Mutating a minibinder against the DprA-like ssDNA binding protein from Loccivirinae

Target sequence: MIIVGTGHRPEKITDHDWLIEHMTYAYMLAGAEKVIQGCAAGADLMFARAAYVMGIPYVAAKPWENHKARMGGSSGFKNSDAVVYDKMIKHAAEVVNVTGAIDYPGPWAYFKRNEWMIDQITPETGIVVAAWNGEKSGTSHTVEYAQGKGIRVFQIDPERCKVVGWLA

Starting minibinder: MELDIDGESDREFVKSMLKIARRMLRRLRRIEKRIDREGDDSEEARQLKKLLKRMIKSAEKMIERLEKELNS

Modelled complex:
């Protein structure tokens, strides 16, 4: 089973240990053999860290080459997040520059990265695990894109520390 | 200096994950004992037992990896 991990930035993650524990449970339950995540601070990097500690190969899908530099300017991205980012890139089974751009090409790059990740799976080969509170956001776009392709989505709510389950 | 701080932060993450993995293993083994005690022979119970044994093995491997990383 291939897992595409998507979810919130740090400000919607109230208990990081709870979230990474439940990502780990999701991987075990699904029989995860490969994880794909988008390198954003918060849930994306936590999906990679969970895969790393479980020995599951993971893909680092960057929206552009120097993505880390822009993350460094964002609220909630600390120096420790930069170290985690570099370590997760170093240990990734594959690092992909989805847009081919070197520097920030515009907000469309994030959407293209998200759609690319979903496009790597089919309803038969993969699922989405969404660390998502259920509200409209960039995560809701990725979830809707997956559902439009018939791909099942498993929701974990990191704001409320609640396993929601399979979306309809 | 920052390298030392960052190295200790990474080590603290591994320690935190080890605590989580050990808690997970204890919970999974407790569930296994409960299911064995109930003696349910249904197909659903057999599939759950098979899944649970796989999850226990996965948690054990995770602990092994984390312990090796702390000792390296």
């Amino acid at each position: 089973m291939i897992i595409v991990g998507t979810g919130h930035r740090p400000e919607k993650i109230t208990d990081h240990d709870w979230l990474i524990e439940h990502m780990t449970y999701a991987y075990m339950l699904a029989g995860a053999e490969k994880v794909i995540q988008g390198c954003a601070a918060g849930a994306d990097l936590m999906f990679a860290r969970a895969a790393y500690v479980m020995g599951i190969p993971y893909v680092a899908a960057k929206p552009w080459e120097n993505h880390k530099a822009r993350m460094g300017g964002s609220s909630g991205f600390k120096n420790s997040d930069a170290v985690v980012y570099d370590k997760m890139i170093k240990h990734a089974a594959e690092v992909v520059n989805v847009t081919g751009a070197i520097d920030y090409p515009g907000p469309w790059a994030y959407f293209k990265r998200n759609e690319w990740m979903i496009d790597q799976i089919t309803p038969e080969t993969g699922i989405v695990v969404a660390a998502w509170n259920g509200e409209k956001s960039g995560t809701s776009h990725t979830v809707e894109y997956a559902q439009g392709k018939g791909i099942r989505v498993f929701q974990i709510d990191p704001e409320r520390c609640k396993v929601v389950g399979w979306l309809a | 200096m920052e390298l030392d701080i960052d190295g200790e932060s990474d080590r603290e993450f591994v320690k935190s994950m080890l605590k989580i993995a050990r808690r997970m293993l204890r919970r999974l083994r407790r569930i296994e004992k409960r299911i064995d005690r109930e003696g349910d022979d249904s197909e659903e119970a057999r599939q759950l037992k098979k899944l649970l044994k796989r999850m226990i093995k996965s948690a054990e491997k995770m602990i092994e990896r984390l312990e090796k990383e702390l000792n390296s």

All structures and binding effects here are computed estimates that only experiments could confirm.

The first round made F13Y in the binder's first helix, and binding was expected to decrease relative to the starting design, which remained the reference. Phe13 had rested against target Ile20, Arg49 and Val53. The tyrosine variant could not be placed reliably, leaving the effect of its added hydroxyl unclear.

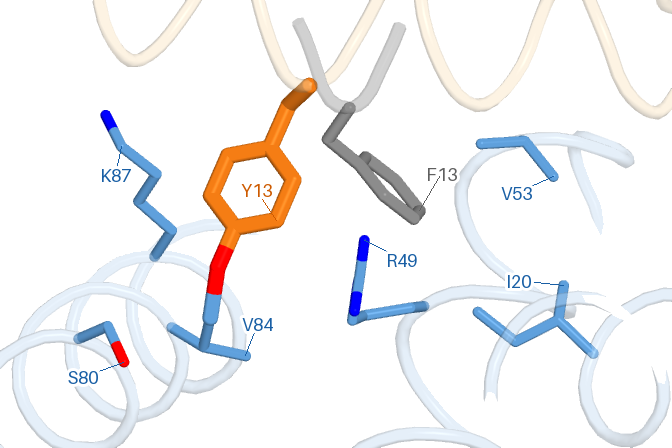
F13Y near target Ile20, Arg49 and Val53, with the old side chain gray, the new one orange and target residues blue. In every panel, a dashed line is a polar contact in that particular model; the description keeps to bonds found in a majority of the models.

Binding was next evaluated for D10K, which hurt it greatly in the prediction. Asp10, in the first helix, had formed a salt bridge with target Lys87. The variant had no dependable modelled position, but repulsion between the two lysines was a plausible cause.

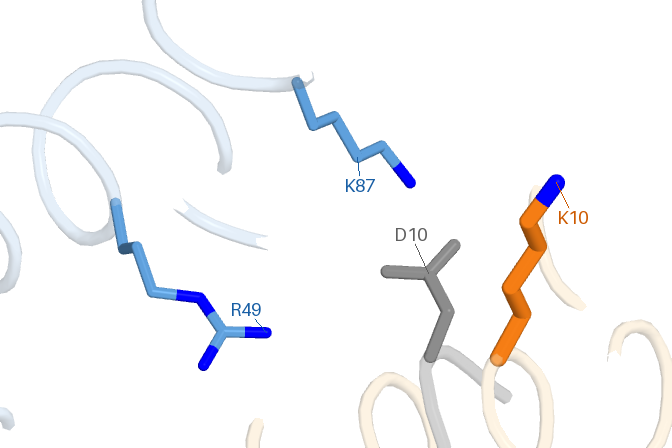
D10K, laid onto the earlier pose, with target Arg49 and Lys87.

Carrying L66V in its second helix, the binder was predicted to bind better and became the reference. The shorter side chain only grazed target Val53, which leucine had pressed against. Elsewhere, binder Asp4 met target Lys87 and binder Ser9 gained hydrogen bonds to target Arg49, so the benefit may have come from a subtle reseating.

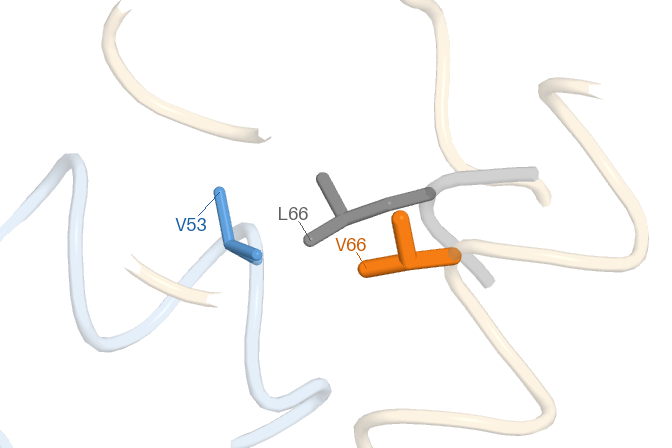
L66V with target Val53.

For D10Y with F13L, predicted binding pointed downward. Tyr10 traded salt bridges with target Arg49 and Lys87 for packing against Val83, Val84 and Lys87. Leu13 kept only target Arg49, losing Ile20, Ala50 and Val53, and the binder shifted. Either the lost charge or the lost ring could have been responsible.

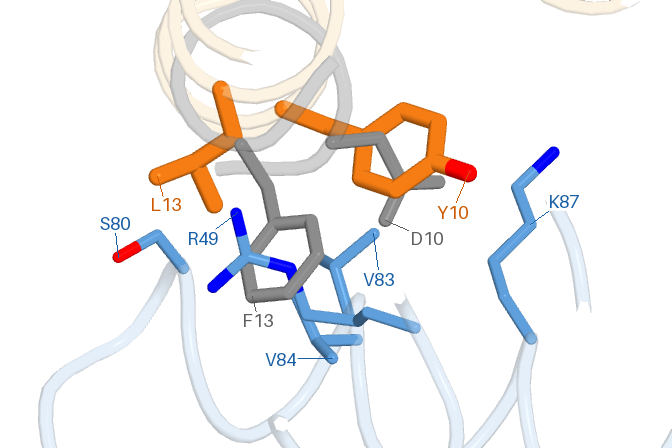
D10Y and F13L near target Arg49, Val83, Val84 and Lys87, with the old binder laid onto the new pose.

Once E2L and S9Q were introduced together, binding was expected to fall sharply. Position 2, in the binder's opening loop, lost its faint contact with target Tyr52. Gln9 brushed target Val83 in place of serine's hydrogen bonds to Arg49, and binder Asp10 lost its bridge to that arginine. Disruption around Arg49 seemed a likely cause, though neither mutation was tested alone.

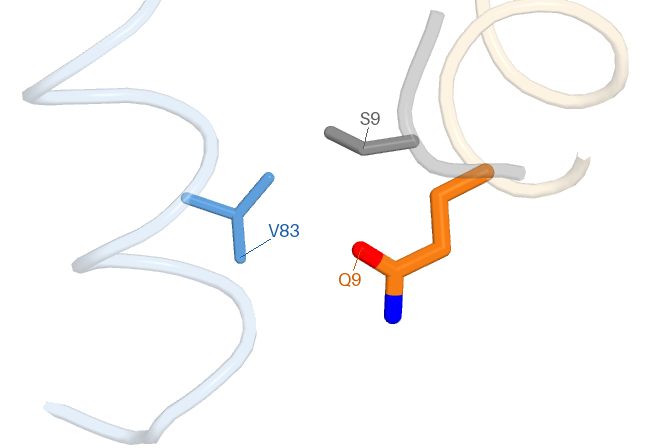
S9Q with target Val83, the old binder laid onto the new pose.

The next round evaluated I5V with A59L, which hurt predicted binding. Val5 gave up the loop's light touch from isoleucine on target Lys87, while Leu59, in the second helix, met target Met28 just as alanine had. The added bulk found no new partner, but the two effects could not be separated.

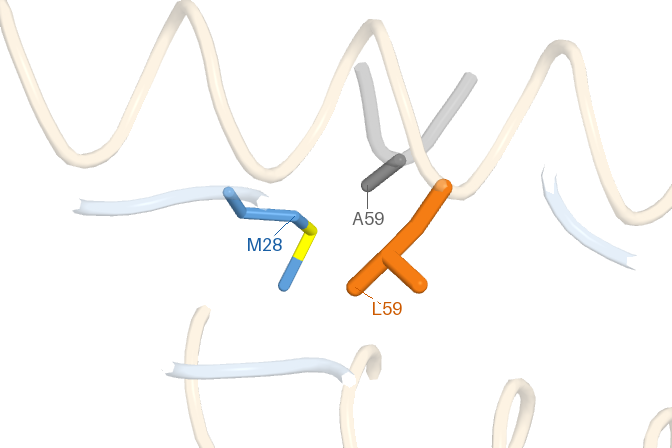
A59L with target Met28.

With L3I in its opening loop, the binder was modelled to bind worse than the reference. Both isomers lay against target Tyr52 and Val53. Binder Asp6 gained a salt bridge to target Lys87, while binder Ser9 lost a hydrogen bond to target Arg49. Branching closer to the backbone may have nudged the loop.

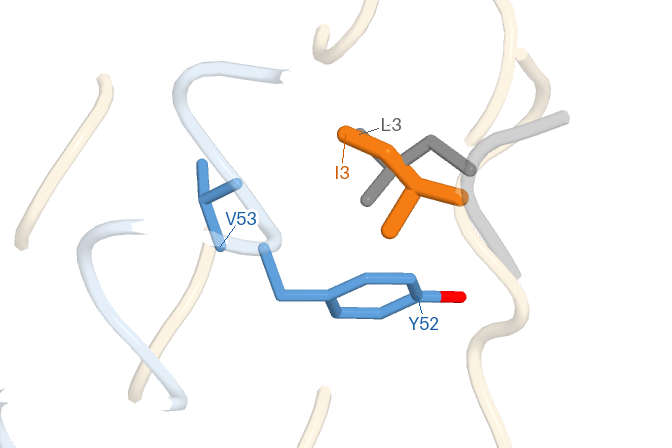
L3I with target Tyr52 and Val53.

F13Y was then tried on the Val66 reference, and the predicted direction was downward. The ring kept target Ile20 and Arg49 but lost Ala50 and Val53, and binder Ser9 lost its hydrogen bonds to Arg49. In this setting, the hydroxyl apparently kept the ring from settling fully.

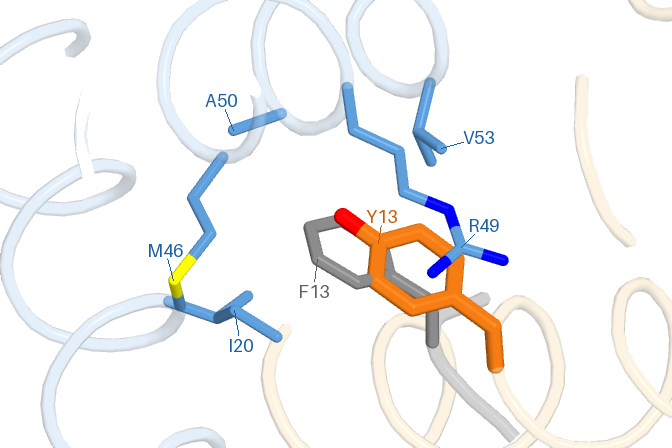
F13Y with target Ile20, Arg49, Ala50 and Val53.

Once D10Q was in place, binding was expected to decrease steeply. Neutral glutamine offered a hydrogen bond to target Arg49 where aspartate had bridged both Arg49 and Lys87. Together with the lysine and tyrosine variants, this suggested that the site needed a negative charge.

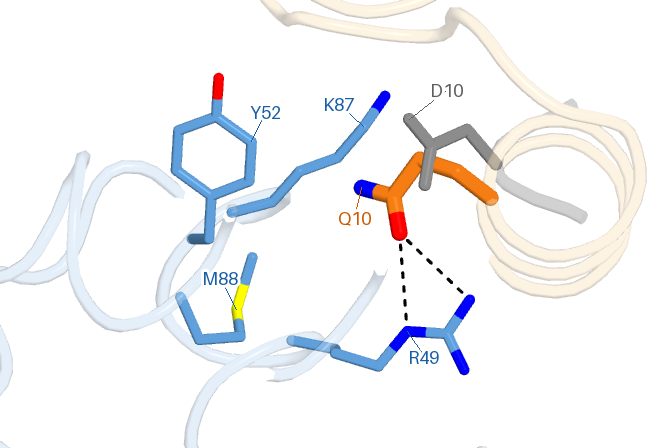
D10Q with target Arg49 and Lys87.

Binding was evaluated for D6N, in the opening loop, and was predicted to suffer. Both residues only skimmed target Lys87, so the contacts did not explain the result. Removing a negative charge near that lysine may have weakened a longer-range attraction.

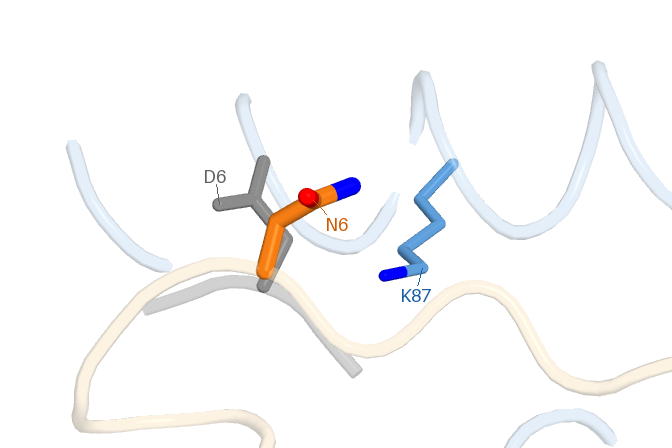
D6N with target Lys87.

Carrying R54Y, the binder was predicted to bind far worse. Arg54 had reached from the second helix to hydrogen-bond with the backbone of target Leu29. Tyrosine made only glancing contact with target Met28, probably lacking the reach and flexibility to replace that bond.

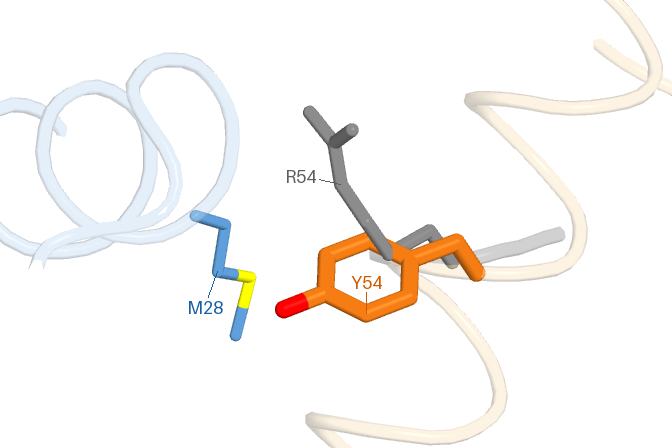
R54Y with target Met28, the old binder laid onto the new pose.

For F13Y with S16I, both in the first helix, predicted binding moved upward, and the pair joined Val66 in the reference. Tyr13 lay against target Ile20, Arg49 and Val53, while Ile16 replaced serine's hydrogen bond to target Asp17 with packing. Binder Asp6 also gained a salt bridge to target Lys87. Because F13Y alone had lost ground, Ile16 presumably made the difference, by itself or by helping the tyrosine fit.

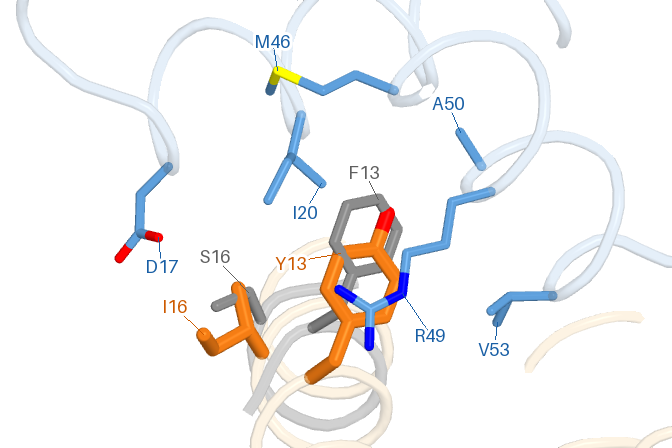
F13Y and S16I with target Asp17, Ile20, Arg49 and Val53.

With V14L added to the first helix, binding was expected to decrease. Leucine made fuller contact with target Val53, but binder Leu3 lost that same partner and binder Met17 lost target Ile20. The larger side chain may have crowded its neighbors, despite new bonds from binder Asp4 to target Lys90 and His91.

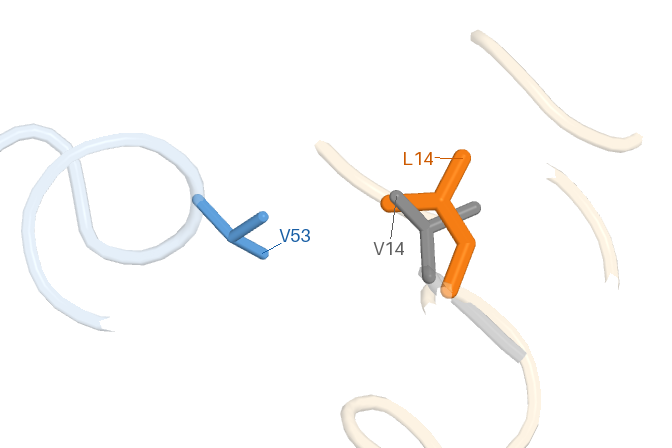
V14L with target Val53.

The following round evaluated I16S with M24I, which greatly hurt predicted binding. Ser16 kept only a trace of contact with target Asp17. Ile24, farther along the helix, retained target Tyr25 and picked up Glu21 and Thr24 but lost Met28, as did binder Ala59. Losing nonpolar bulk at 16 or methionine's reach at 24 could each have contributed.

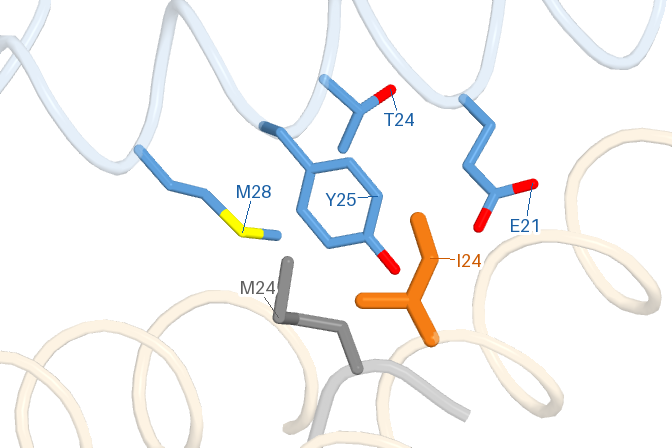
M24I with target Glu21, Thr24, Tyr25 and Met28.

Bearing Y13E, the binder was computed to bind much worse than the reference, and its placement became uncertain. Tyrosine had covered target Ile20, Val53 and part of Arg49. Even with that arginine nearby, a charged side chain probably suited this largely nonpolar patch poorly.

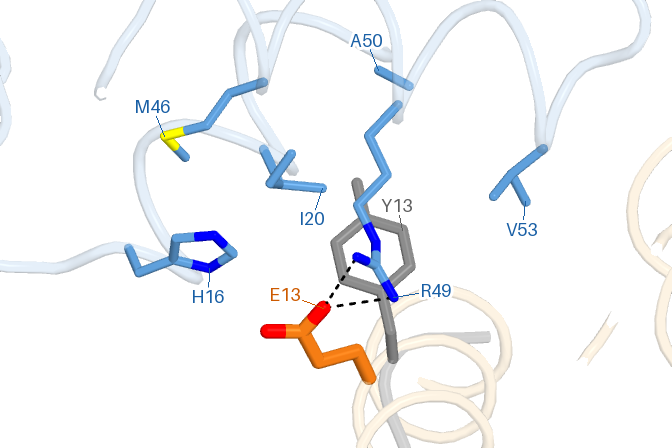
Y13E with target Ile20, Arg49 and Val53.

For M62F, in the second helix, the predicted direction was steeply downward. The ring kept target Met54 and added Val53, but binder Arg54 and Arg65 lost their hydrogen bonds to the backbones of target Leu29 and Tyr52, respectively. The rigid ring may have propped the helix away from the target.

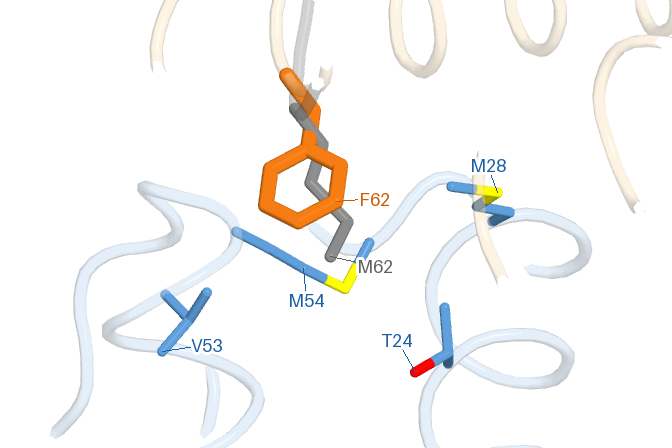
M62F with target Val53 and Met54.

Once I16L was introduced, binding was expected to increase, and this variant became the reference. Leucine maintained the contact with target Asp17 and also reached Ile20. The added hydrophobic contact likely helped, as might leucine's greater preference for helices.

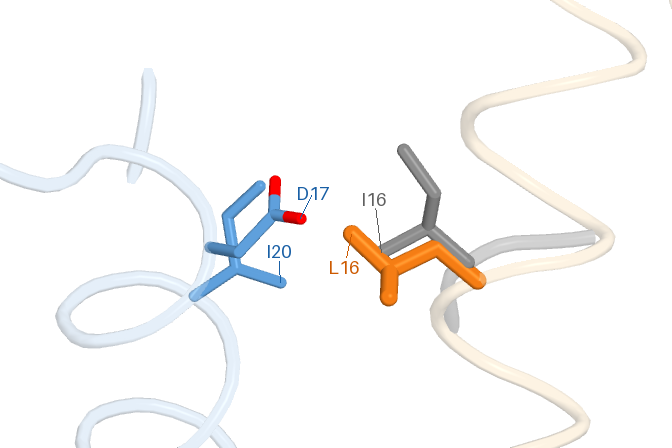
I16L with target Asp17 and Ile20.

Binding was evaluated for R27H, which neither helped nor hurt in the prediction, so the reference stayed. Arg27, in the first helix, now only brushed target Tyr25, and histidine made no lasting contact. There seemed to be little to lose here.

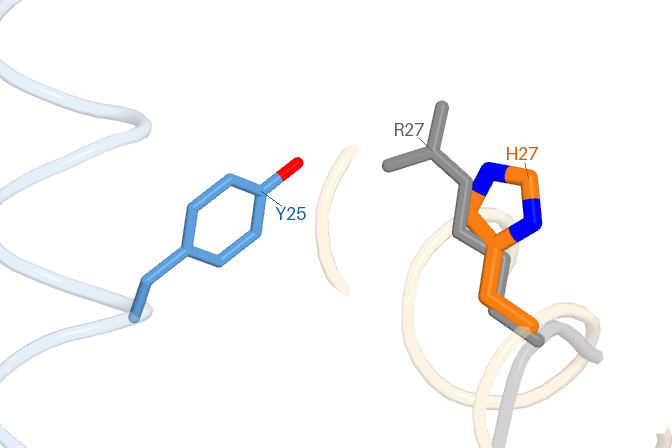
R27H with target Tyr25.

The best design carried F13Y, S16L and L66V. It was predicted to bind far better than the start, with a confidently modelled interface in which Tyr13 also hydrogen-bonded to the backbone of target Ala50.

Final minibinder: MELDIDGESDREYVKLMLKIARRMLRRLRRIEKRIDREGDDSEEARQLKKLLKRMIKSAEKMIERVEKELNS

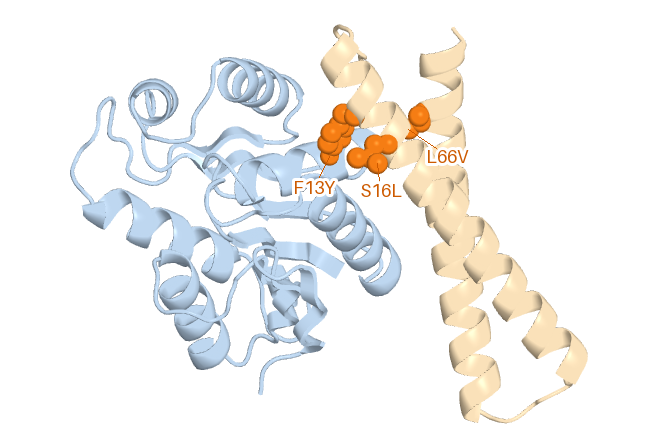
The final complex, with the target pale blue, the binder pale orange and side chains that differ from the start shown as orange spheres.

The predictions favored a binder with a close-fitting nonpolar center. Over target Ile20, Arg49 and Val53, binder position 13 was best served by an aromatic ring, with tyrosine succeeding only alongside a hydrophobic residue at 16, preferably leucine. Binder Met17 and Ile20 extended that surface, while Leu3 covered target Tyr52 and Val53, Met55 and Ala59 met target Met28, and Met62 met target Met54.

Around this center, the predictions favored acidic residues at binder positions 10 and 6, facing target Arg49 and Lys87, and arginine at 54 to reach the target's backbone. Binder Arg65 made similar backbone bonds and Arg23 paired with target Glu21, though neither was varied. They disfavored removing those acidic charges, putting glutamate at 13, branching close to the backbone at 3, and adding bulk at 14 or 62. At 66, the smaller valine was preferred to leucine.